# Minibinder variants against an MmcQ/YjbR family protein

The target is an MmcQ/YjbR family DNA-binding protein from Bacillota.

Target sequence: MENTEICAYATTLPNAKTDYKAEWGANRLLLDDKMFGLLGTNKVGTRILTLKLLPEDGELLREQYEAITPGYYMNKTHWNSIDLSSDQVSDELIKKMIDTSYYLILKSLTKKRQQEIADGINRGHSS

Starting minibinder, 81 residues: QNNLSASDYKKVMEKMHDLVGEYMVDGSTAAADSVLEAISKYISKDYASRLVEMVIKALKADKSPGRVGKLIENFLDRISQ

Computed backbone of the complex, before any changes:
């Protein structure tokens, strides 16, 4: 799954947007200016996508997929990095992981804000 | 004089990663005081304060999470001797 495809998929999620952080050489996946994904490269130039998961879900995925590792310098147990150069993680699984990360950030918003996003879901808002 | 054990090093790293991760999500530094208190169990309060301040300054200067993580490692390596 290419970087442009990942960003395009992320922007289909209600009120989600992406931006590019030149200082980091990475794209951010954002909901209400809160990051739910980071699309960049590691120090050797490998493409990685870092996403939030529940700790137990991240542990299960890391046991099943060598291409999924703990997110470094971002968290203790919640963030996981997908090696996008590997064919081990399917596009379908990547999309499911993006959905999960988006949902976790959505649930961190106020109940009022969650309702506002739900009420606008049929318009597909992005900035 | 106190050598930072491998276990304590890891615990400080984990707490500092909580601070970095919170900032990366929405720019919040609300965890700074609780992180400072938590790592003060493992390093002096002076070192803990300097480390937290350095990390917040680097995050506000828009340094990448990988860059900030390396700053934390370098700091802890210097004080563990």
């Amino acid at each position: 799954m290419e970087n442009t495809e990942i960003c395009a998929y992320a922007t289909t999620l209600p009120n989600a947007k992406t931006d590019y952080k030149a200082e980091w050489g990475a794209n951010r996946l954002l909901l209400d200016d809160k990051m739910f994904g980071l699309l960049g490269t590691n120090k050797v130039g490998t493409r990685i996508l870092t996403l939030k998961l529940l700790p137990e879900d991240g542990e299960l995925l890391r046991e099943q997929y060598e291409a999924i590792t703990p997110g470094y310098y971002m968290n203790k147990t919640h963030w996981n990095s997908i090696d996008l150069s590997s064919d081990q993680v399917s596009d379908e699984l990547i999309k499911k992981m993006i959905d999960t990360s988006y949902y976790l950030i959505l649930k961190s918003l106020t109940k009022k804000r969650q309702q506002e996003i739900a009420d606008g879901i049929n318009r597909g808002h992005s900035s | 004089q106190n050598n930072l054990s491998a276990s304590d090093y890891k615990k400080v790293m984990e707490k500092m990663h909580d601070l970095v991760g919170e900032y990366m999500v929405d720019g919040s530094t609300a965890a700074a005081d609780s992180v400072l208190e938590a790592i003060s169990k493992y390093i002096s309060k002076d070192y803990a304060s300097r480390l937290v301040e350095m990390v917040i300054k680097a995050l506000k200067a828009d340094k990448s999470p990988g860059r900030v993580g390396k700053l934390i490692e370098n700091f802890l390596d210097r004080i563990s001797q």

The site on the target draws on helices (E23, W24, I105), strands (K21, K34, M35, W79) and loops (D33, K43, Y73, M74, N75, K76). All structures and binding effects here are computed, not measured, and may be mistaken.

Each design changes the incumbent, the best binder so far, which at first is the starting sequence.

## 1. M24->F

M24->F, in binder helix 1, is predicted to be harmful. The methionine rests against target W24, M35 and M74, while the phenylalanine design has no reliable placement on the target. A flexible side chain may fit among these residues better than a rigid ring.

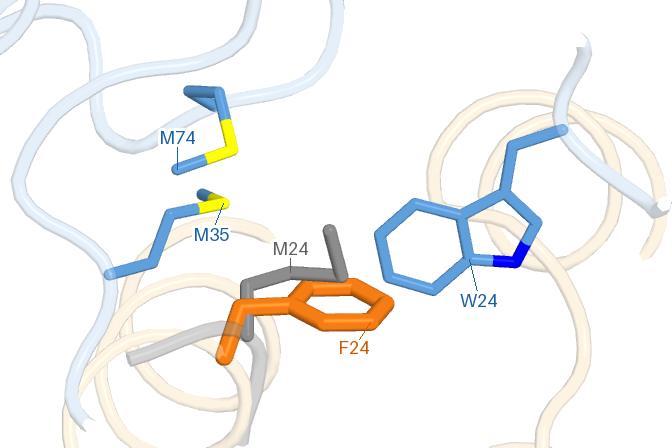
M24->F beside target W24, M35 and M74, with the old side chain gray, the new one orange and target residues blue. Throughout, dashed lines are the polar contacts of just the one model drawn; the text goes by what most predictions agree on, which may be fewer bonds.

## 2. V20->L

V20->L, also in helix 1, is predicted to be harmless but no help, so the incumbent stays. Valine and leucine both only graze target Y73. The extra carbon apparently adds little useful contact.

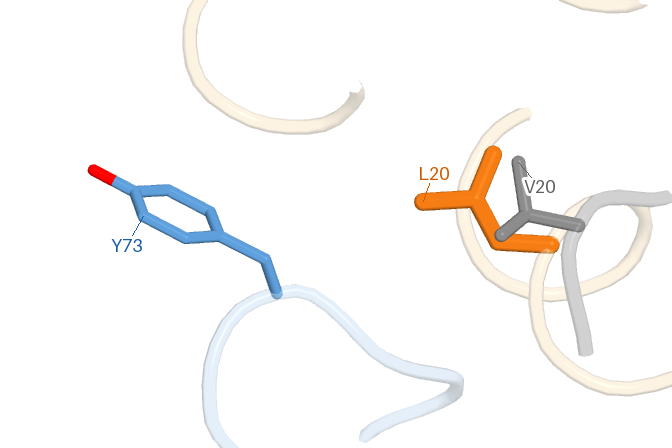
V20->L near target Y73.

## 3. K10->S, D26->N, K45->E, D62->G

Together, K10->S, D26->N, K45->E and D62->G are predicted to diminish binding. No dependable complex emerges. In the incumbent, loop residues D26 and D62 form salt bridges with target K34 and K21 respectively, while binder K10 and K45 have no lasting contact. Losing the acids is a plausible cause, though the changes are not separated here.

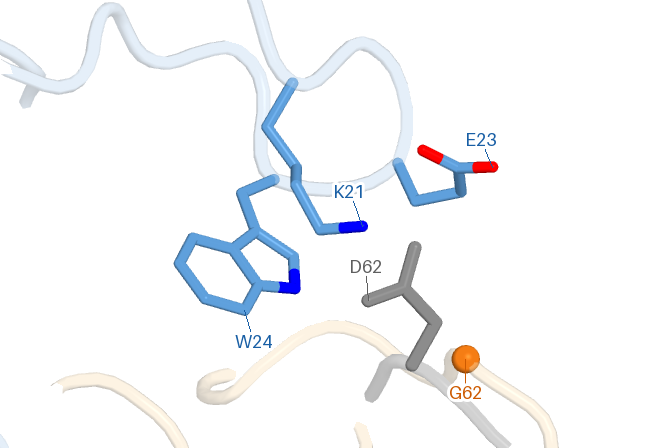
D62->G with target K21, E23 and W24.

## 4. D18->G, D26->E, D62->F, S64->D

The set D18->G, D26->E, D62->F and S64->D is predicted to be harmful. Its bound arrangement is uncertain. Phenylalanine cannot keep binder D62's salt bridge to target K21, and the change at S64 puts a charge where serine lay against target W24. Either could be costly, as could a flexible glycine in helix 1.

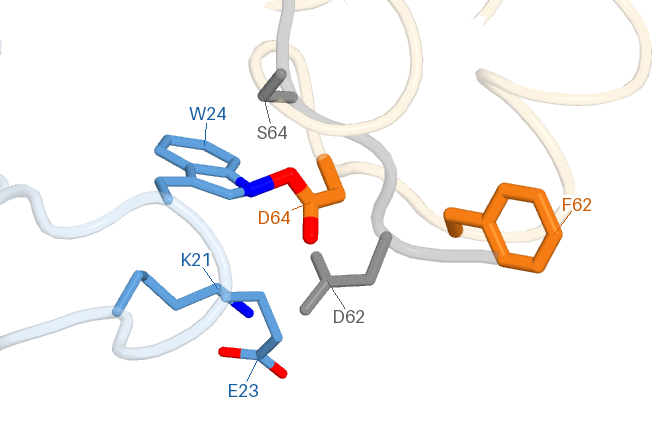
D62->F and S64->D with target K21, E23 and W24.

## 5. V20->M

V20->M is predicted to boost binding greatly, and this design becomes the incumbent. Methionine packs against target Y73, which valine only brushed. Elsewhere, binder D18 gains contact with target N75, and binder P65 with target Y73.

Since leucine made no difference here, hydrophobicity alone seems insufficient. The longer, unbranched methionine probably has the reach to lie against the aromatic ring.

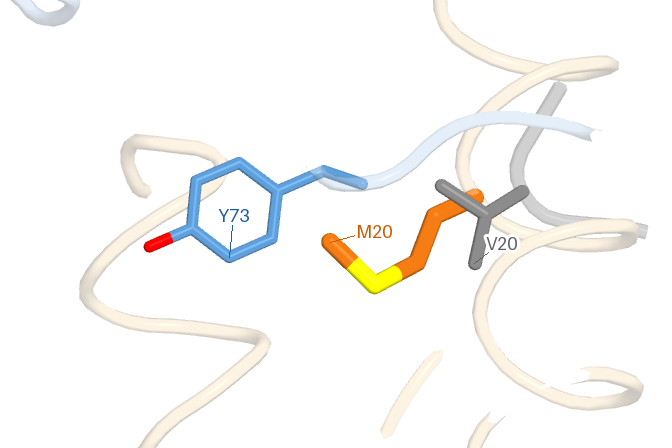
V20->M next to target Y73.

## 6. S64->M

The loop change S64->M is predicted to diminish binding. Serine sits snugly against target W24, whereas methionine only skims target E23 and W24. The larger side chain makes less contact, suggesting that this loop approaches the tryptophan best with a small residue.

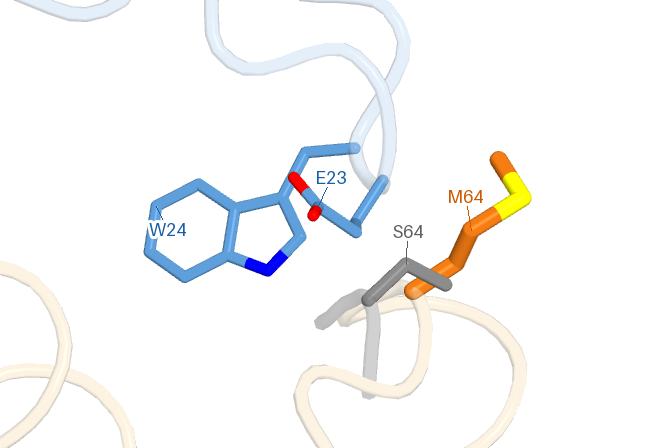
S64->M with target E23 and W24.

## 7. M13->K, H17->D, D18->E, M54->L

Combining M13->K, H17->D, D18->E and M54->L is predicted to be harmful. The new binder K13 brings a positive charge close to target K76. Binder position 17 keeps target M74 but trades Y73 for N75, and binder E18 loses the hydrogen bond that aspartate made to N75. Position 54 stays off the interface.

Binder P65 also leaves target Y73. New contacts from binder V25 to target K34 and from binder D62 to target W24 apparently do not make up for the disturbance along the Y73 loop.

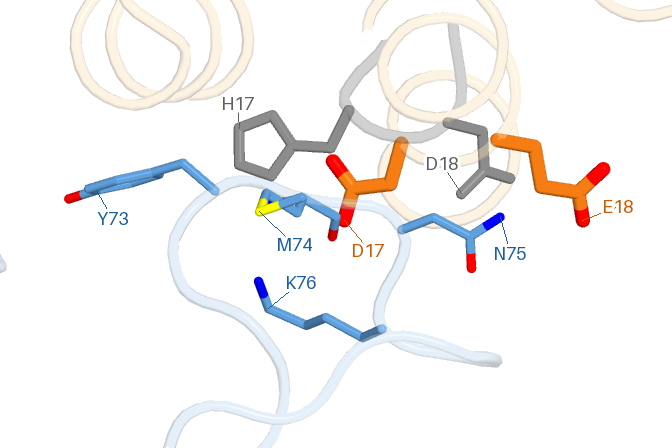
H17->D and D18->E with target Y73, M74, N75 and K76.

## 8. D18->K, G21->Q, M24->S, S64->L

D18->K, G21->Q, M24->S and S64->L are predicted to diminish binding sharply. The design cannot be placed with any certainty. Serine is probably too short to replace binder M24 against target W24, M35 and M74, and glutamine may crowd the spot where binder G21 passes target Y73 and M74. The contacts of binder D18 and S64 are also at risk.

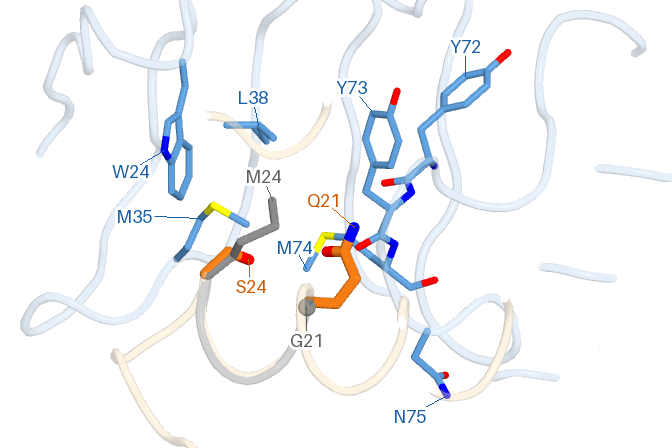
M24->S and G21->Q laid onto the incumbent's pose, near target W24, M35, Y73 and M74.

## 9. D18->S, G21->K, K63->F, P65->L

The design with D18->S, G21->K, K63->F and P65->L is predicted to be very harmful to binding. It yields no trustworthy complex. In the incumbent, P65 of helix 4 lies against target W24 and Y73, and its rigid ring may also shape the adjoining loop. Losing it could matter, but so could adding bulk at binder G21 or shortening binder D18.

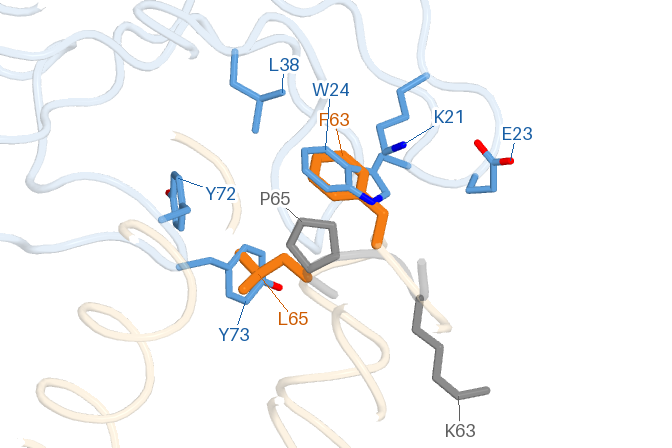
P65->L and K63->F overlaid on the incumbent's pose, near target E23, W24 and Y73.

## 10. D18->E

On its own, D18->E is predicted to be harmful. The helix 1 aspartate packs against target N75 and hydrogen-bonds to it, while glutamate barely makes contact. The charge is the same, so the added methylene likely moves the carboxylate out of position.

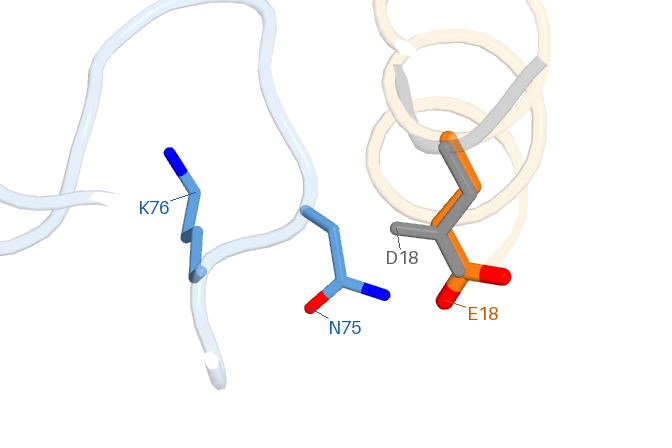
D18->E with target N75 and K76.

## 11. D18->L

D18->L is predicted to diminish binding. Leucine branches like aspartate, but its side chain cannot hydrogen-bond, and it only grazes target N75. Taken with design 10, this suggests that the position needs both polarity and a suitable length.

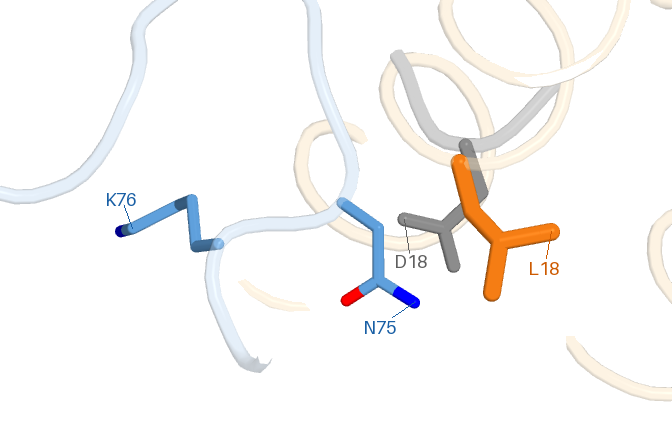
D18->L with target N75 and K76.

## 12. H17->L, M20->L, G21->F, K63->F

H17->L, M20->L, G21->F and K63->F are together predicted to be strongly harmful. No clear binding mode results. Binder H17 and M20 both rest on target Y73 in the incumbent, so replacing them may uncover the tyrosine. A phenylalanine in place of binder G21 could also hold helix 1 away from that loop.

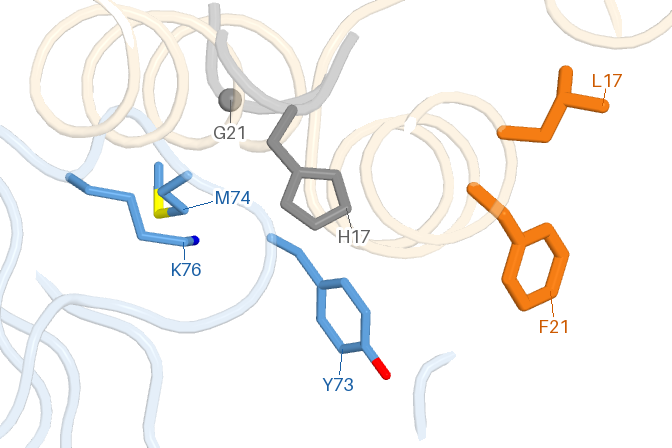
G21->F and H17->L laid onto the incumbent's pose, with target Y73, M74 and K76.

## 13. K70->D

K70->D, in helix 4, is predicted to be helpful and joins M20 in the new incumbent. The lysine had no steady partner, whereas aspartate forms a salt bridge with target K43. Reversing the charge appears to turn an idle position into one that attracts this target loop.

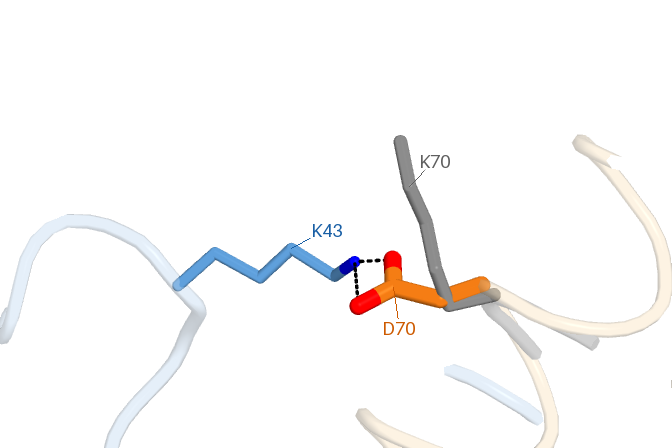
K70->D with target K43.

## 14. D26->N

D26->N is predicted to be harmless, with no real gain, and is not carried forward. The salt bridge to target K34 gives way to a hydrogen bond with the same residue. A neutral polar partner seems sufficient, which hints that the loss in design 3 involved its other changes.

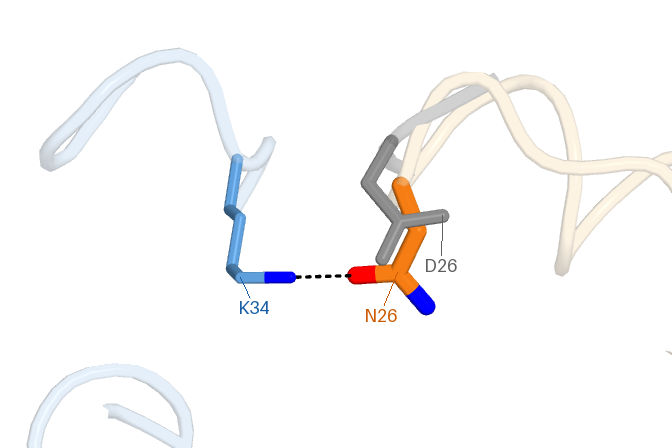
D26->N with target K34.

## 15. V55->A

V55->A is predicted to leave binding about the same, and the incumbent keeps valine. Neither side chain at this helix 3 position makes lasting contact with the target, which fits the neutral result.

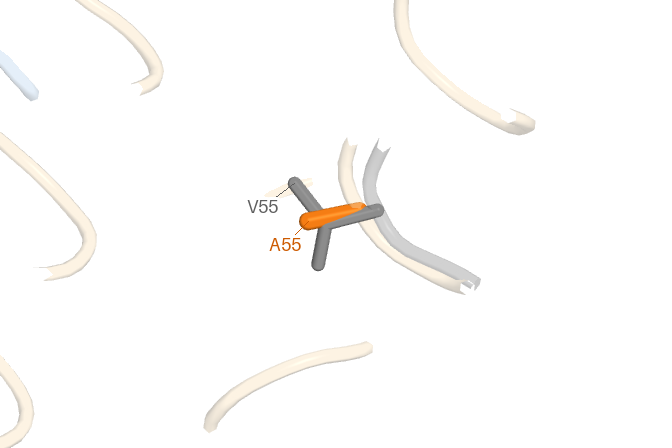
V55->A, with no target residue close enough to draw.

## 16. E14->F, M20->L, D62->S, G66->R

As a group, E14->F, M20->L, D62->S and G66->R are predicted to diminish binding severely. The complex is left poorly defined. The design gives up both the methionine on target Y73 and the acid paired with target K21. Arginine may add crowding and repulsion where binder G66 lay near target K43 and Y73.

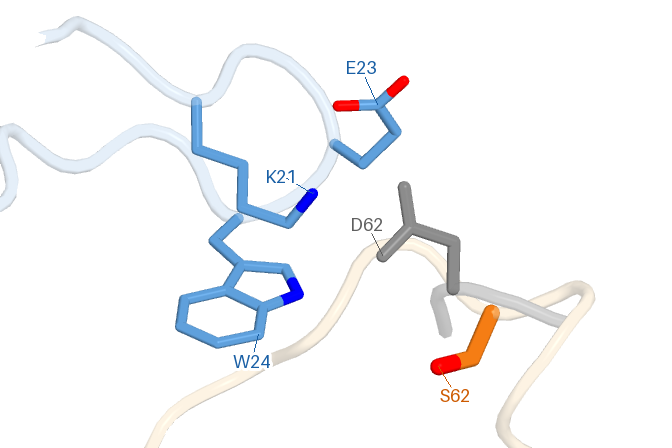
D62->S overlaid on the incumbent's pose, with target K21, E23 and W24.

## 17. H17->N, D18->N, M24->Y, G69->L

The combination of H17->N, D18->N, M24->Y and G69->L is predicted to be very harmful. Binder N17 loses histidine's packing on target Y73 and its hydrogen bond to target K76. Binder Y24 keeps target W24 and M74 but leaves Y73, and binder M20 slips off that tyrosine too.

Binder N18 still hydrogen-bonds to target N75, and binder L69 gains contact with Y73. The likeliest explanation is that helix 1 has lost its hold on the tyrosine, though no single change can be blamed.

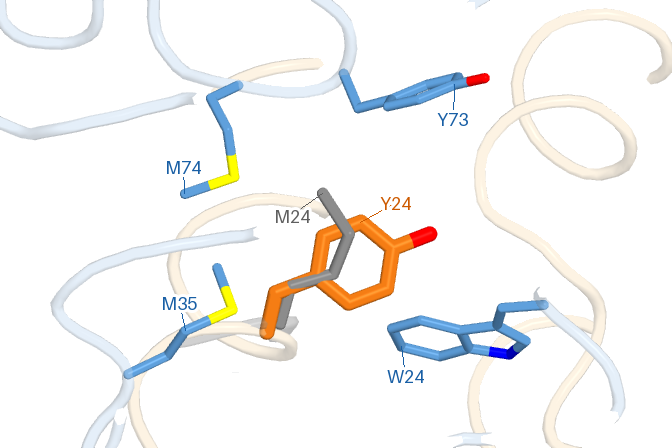
M24->Y with target W24, M35, Y73 and M74.

## 18. E14->D, V68->I, G69->D, I72->V

Together, E14->D, V68->I, G69->D and I72->V are predicted to boost binding, and all pass into the incumbent. Where glycine barely met target Y73, binder D69 packs against Y73 and K43 and forms a salt bridge with the lysine. Binder D14 gains a contact with target K76 that glutamate lacked, and binder H17 now packs against target M74 and K76.

Binder I68 and V72 make no steady target contact. The aspartates offer the most visible explanation, but neither is tested alone.

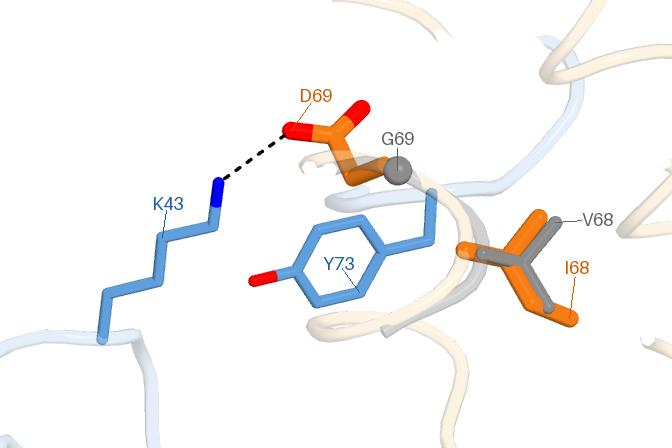
G69->D and V68->I with target K43 and Y73.

## 19. H17->Y, D18->E, M24->A, V25->L

H17->Y, D18->E, M24->A and V25->L are predicted to diminish binding greatly. No reliable placement is found. Alanine lacks the reach of binder M24 toward target W24, Y73 and M74, and D18->E was already unfavorable alone. The other changes may disturb binder H17's hydrogen bond to target K76, or the fit of binder V25, which rests on target W79 and shares a backbone hydrogen bond with target M35.

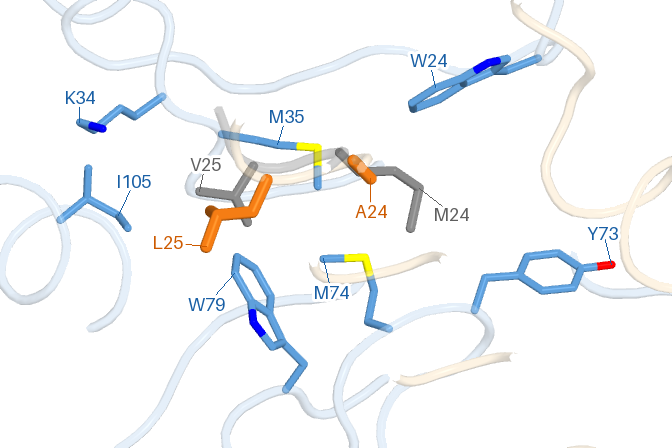
V25->L and M24->A among target W24, M35, Y73, M74 and W79.

## The final incumbent

Design 18 is the best overall and is predicted to bind far better than the start. It carries E14->D, V20->M, V68->I, G69->D, K70->D and I72->V, and its modelled interface is well defined.

Final sequence: QNNLSASDYKKVMDKMHDLMGEYMVDGSTAAADSVLEAISKYISKDYASRLVEMVIKALKADKSPGRIDDLVENFLDRISQ

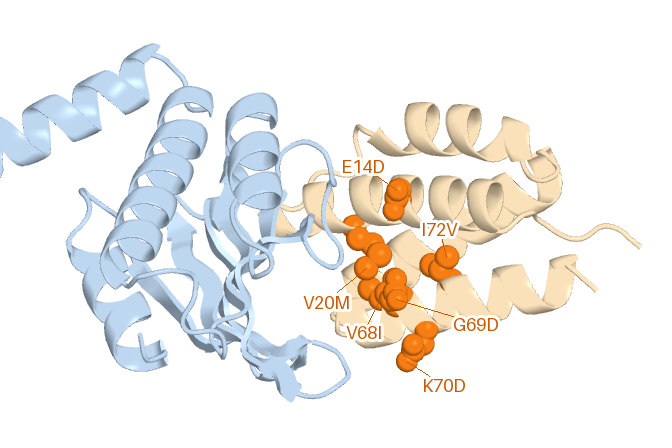
The whole final complex, with the target pale blue, the binder pale orange and side chains that differ from the start as orange spheres.

## What this target wants

At the center, the predictions favor flexible hydrophobic side chains from helix 1: binder M20 on target Y73, and binder M24 among target W24, Y73 and M74. Binder H17, V25, P65 and a small S64 complete this packing, although the first three were changed only in combinations.

Around the rim, they favor short polar and acidic residues. Binder D18 hydrogen-bonds to target N75, binder D62 pairs with target K21, and binder D69, D70 and E73 form salt bridges with target K43. Binder position 26 can meet target K34 with either aspartate or asparagine.

The predictions disfavor a longer or nonpolar side chain at binder position 18, valine or leucine at 20, and a ring at 24. With less certainty, since the evidence comes from combined changes, they also argue against shrinking binder M24, enlarging binder G21, removing the acid at 62, or placing positive charges near target K43 and K76.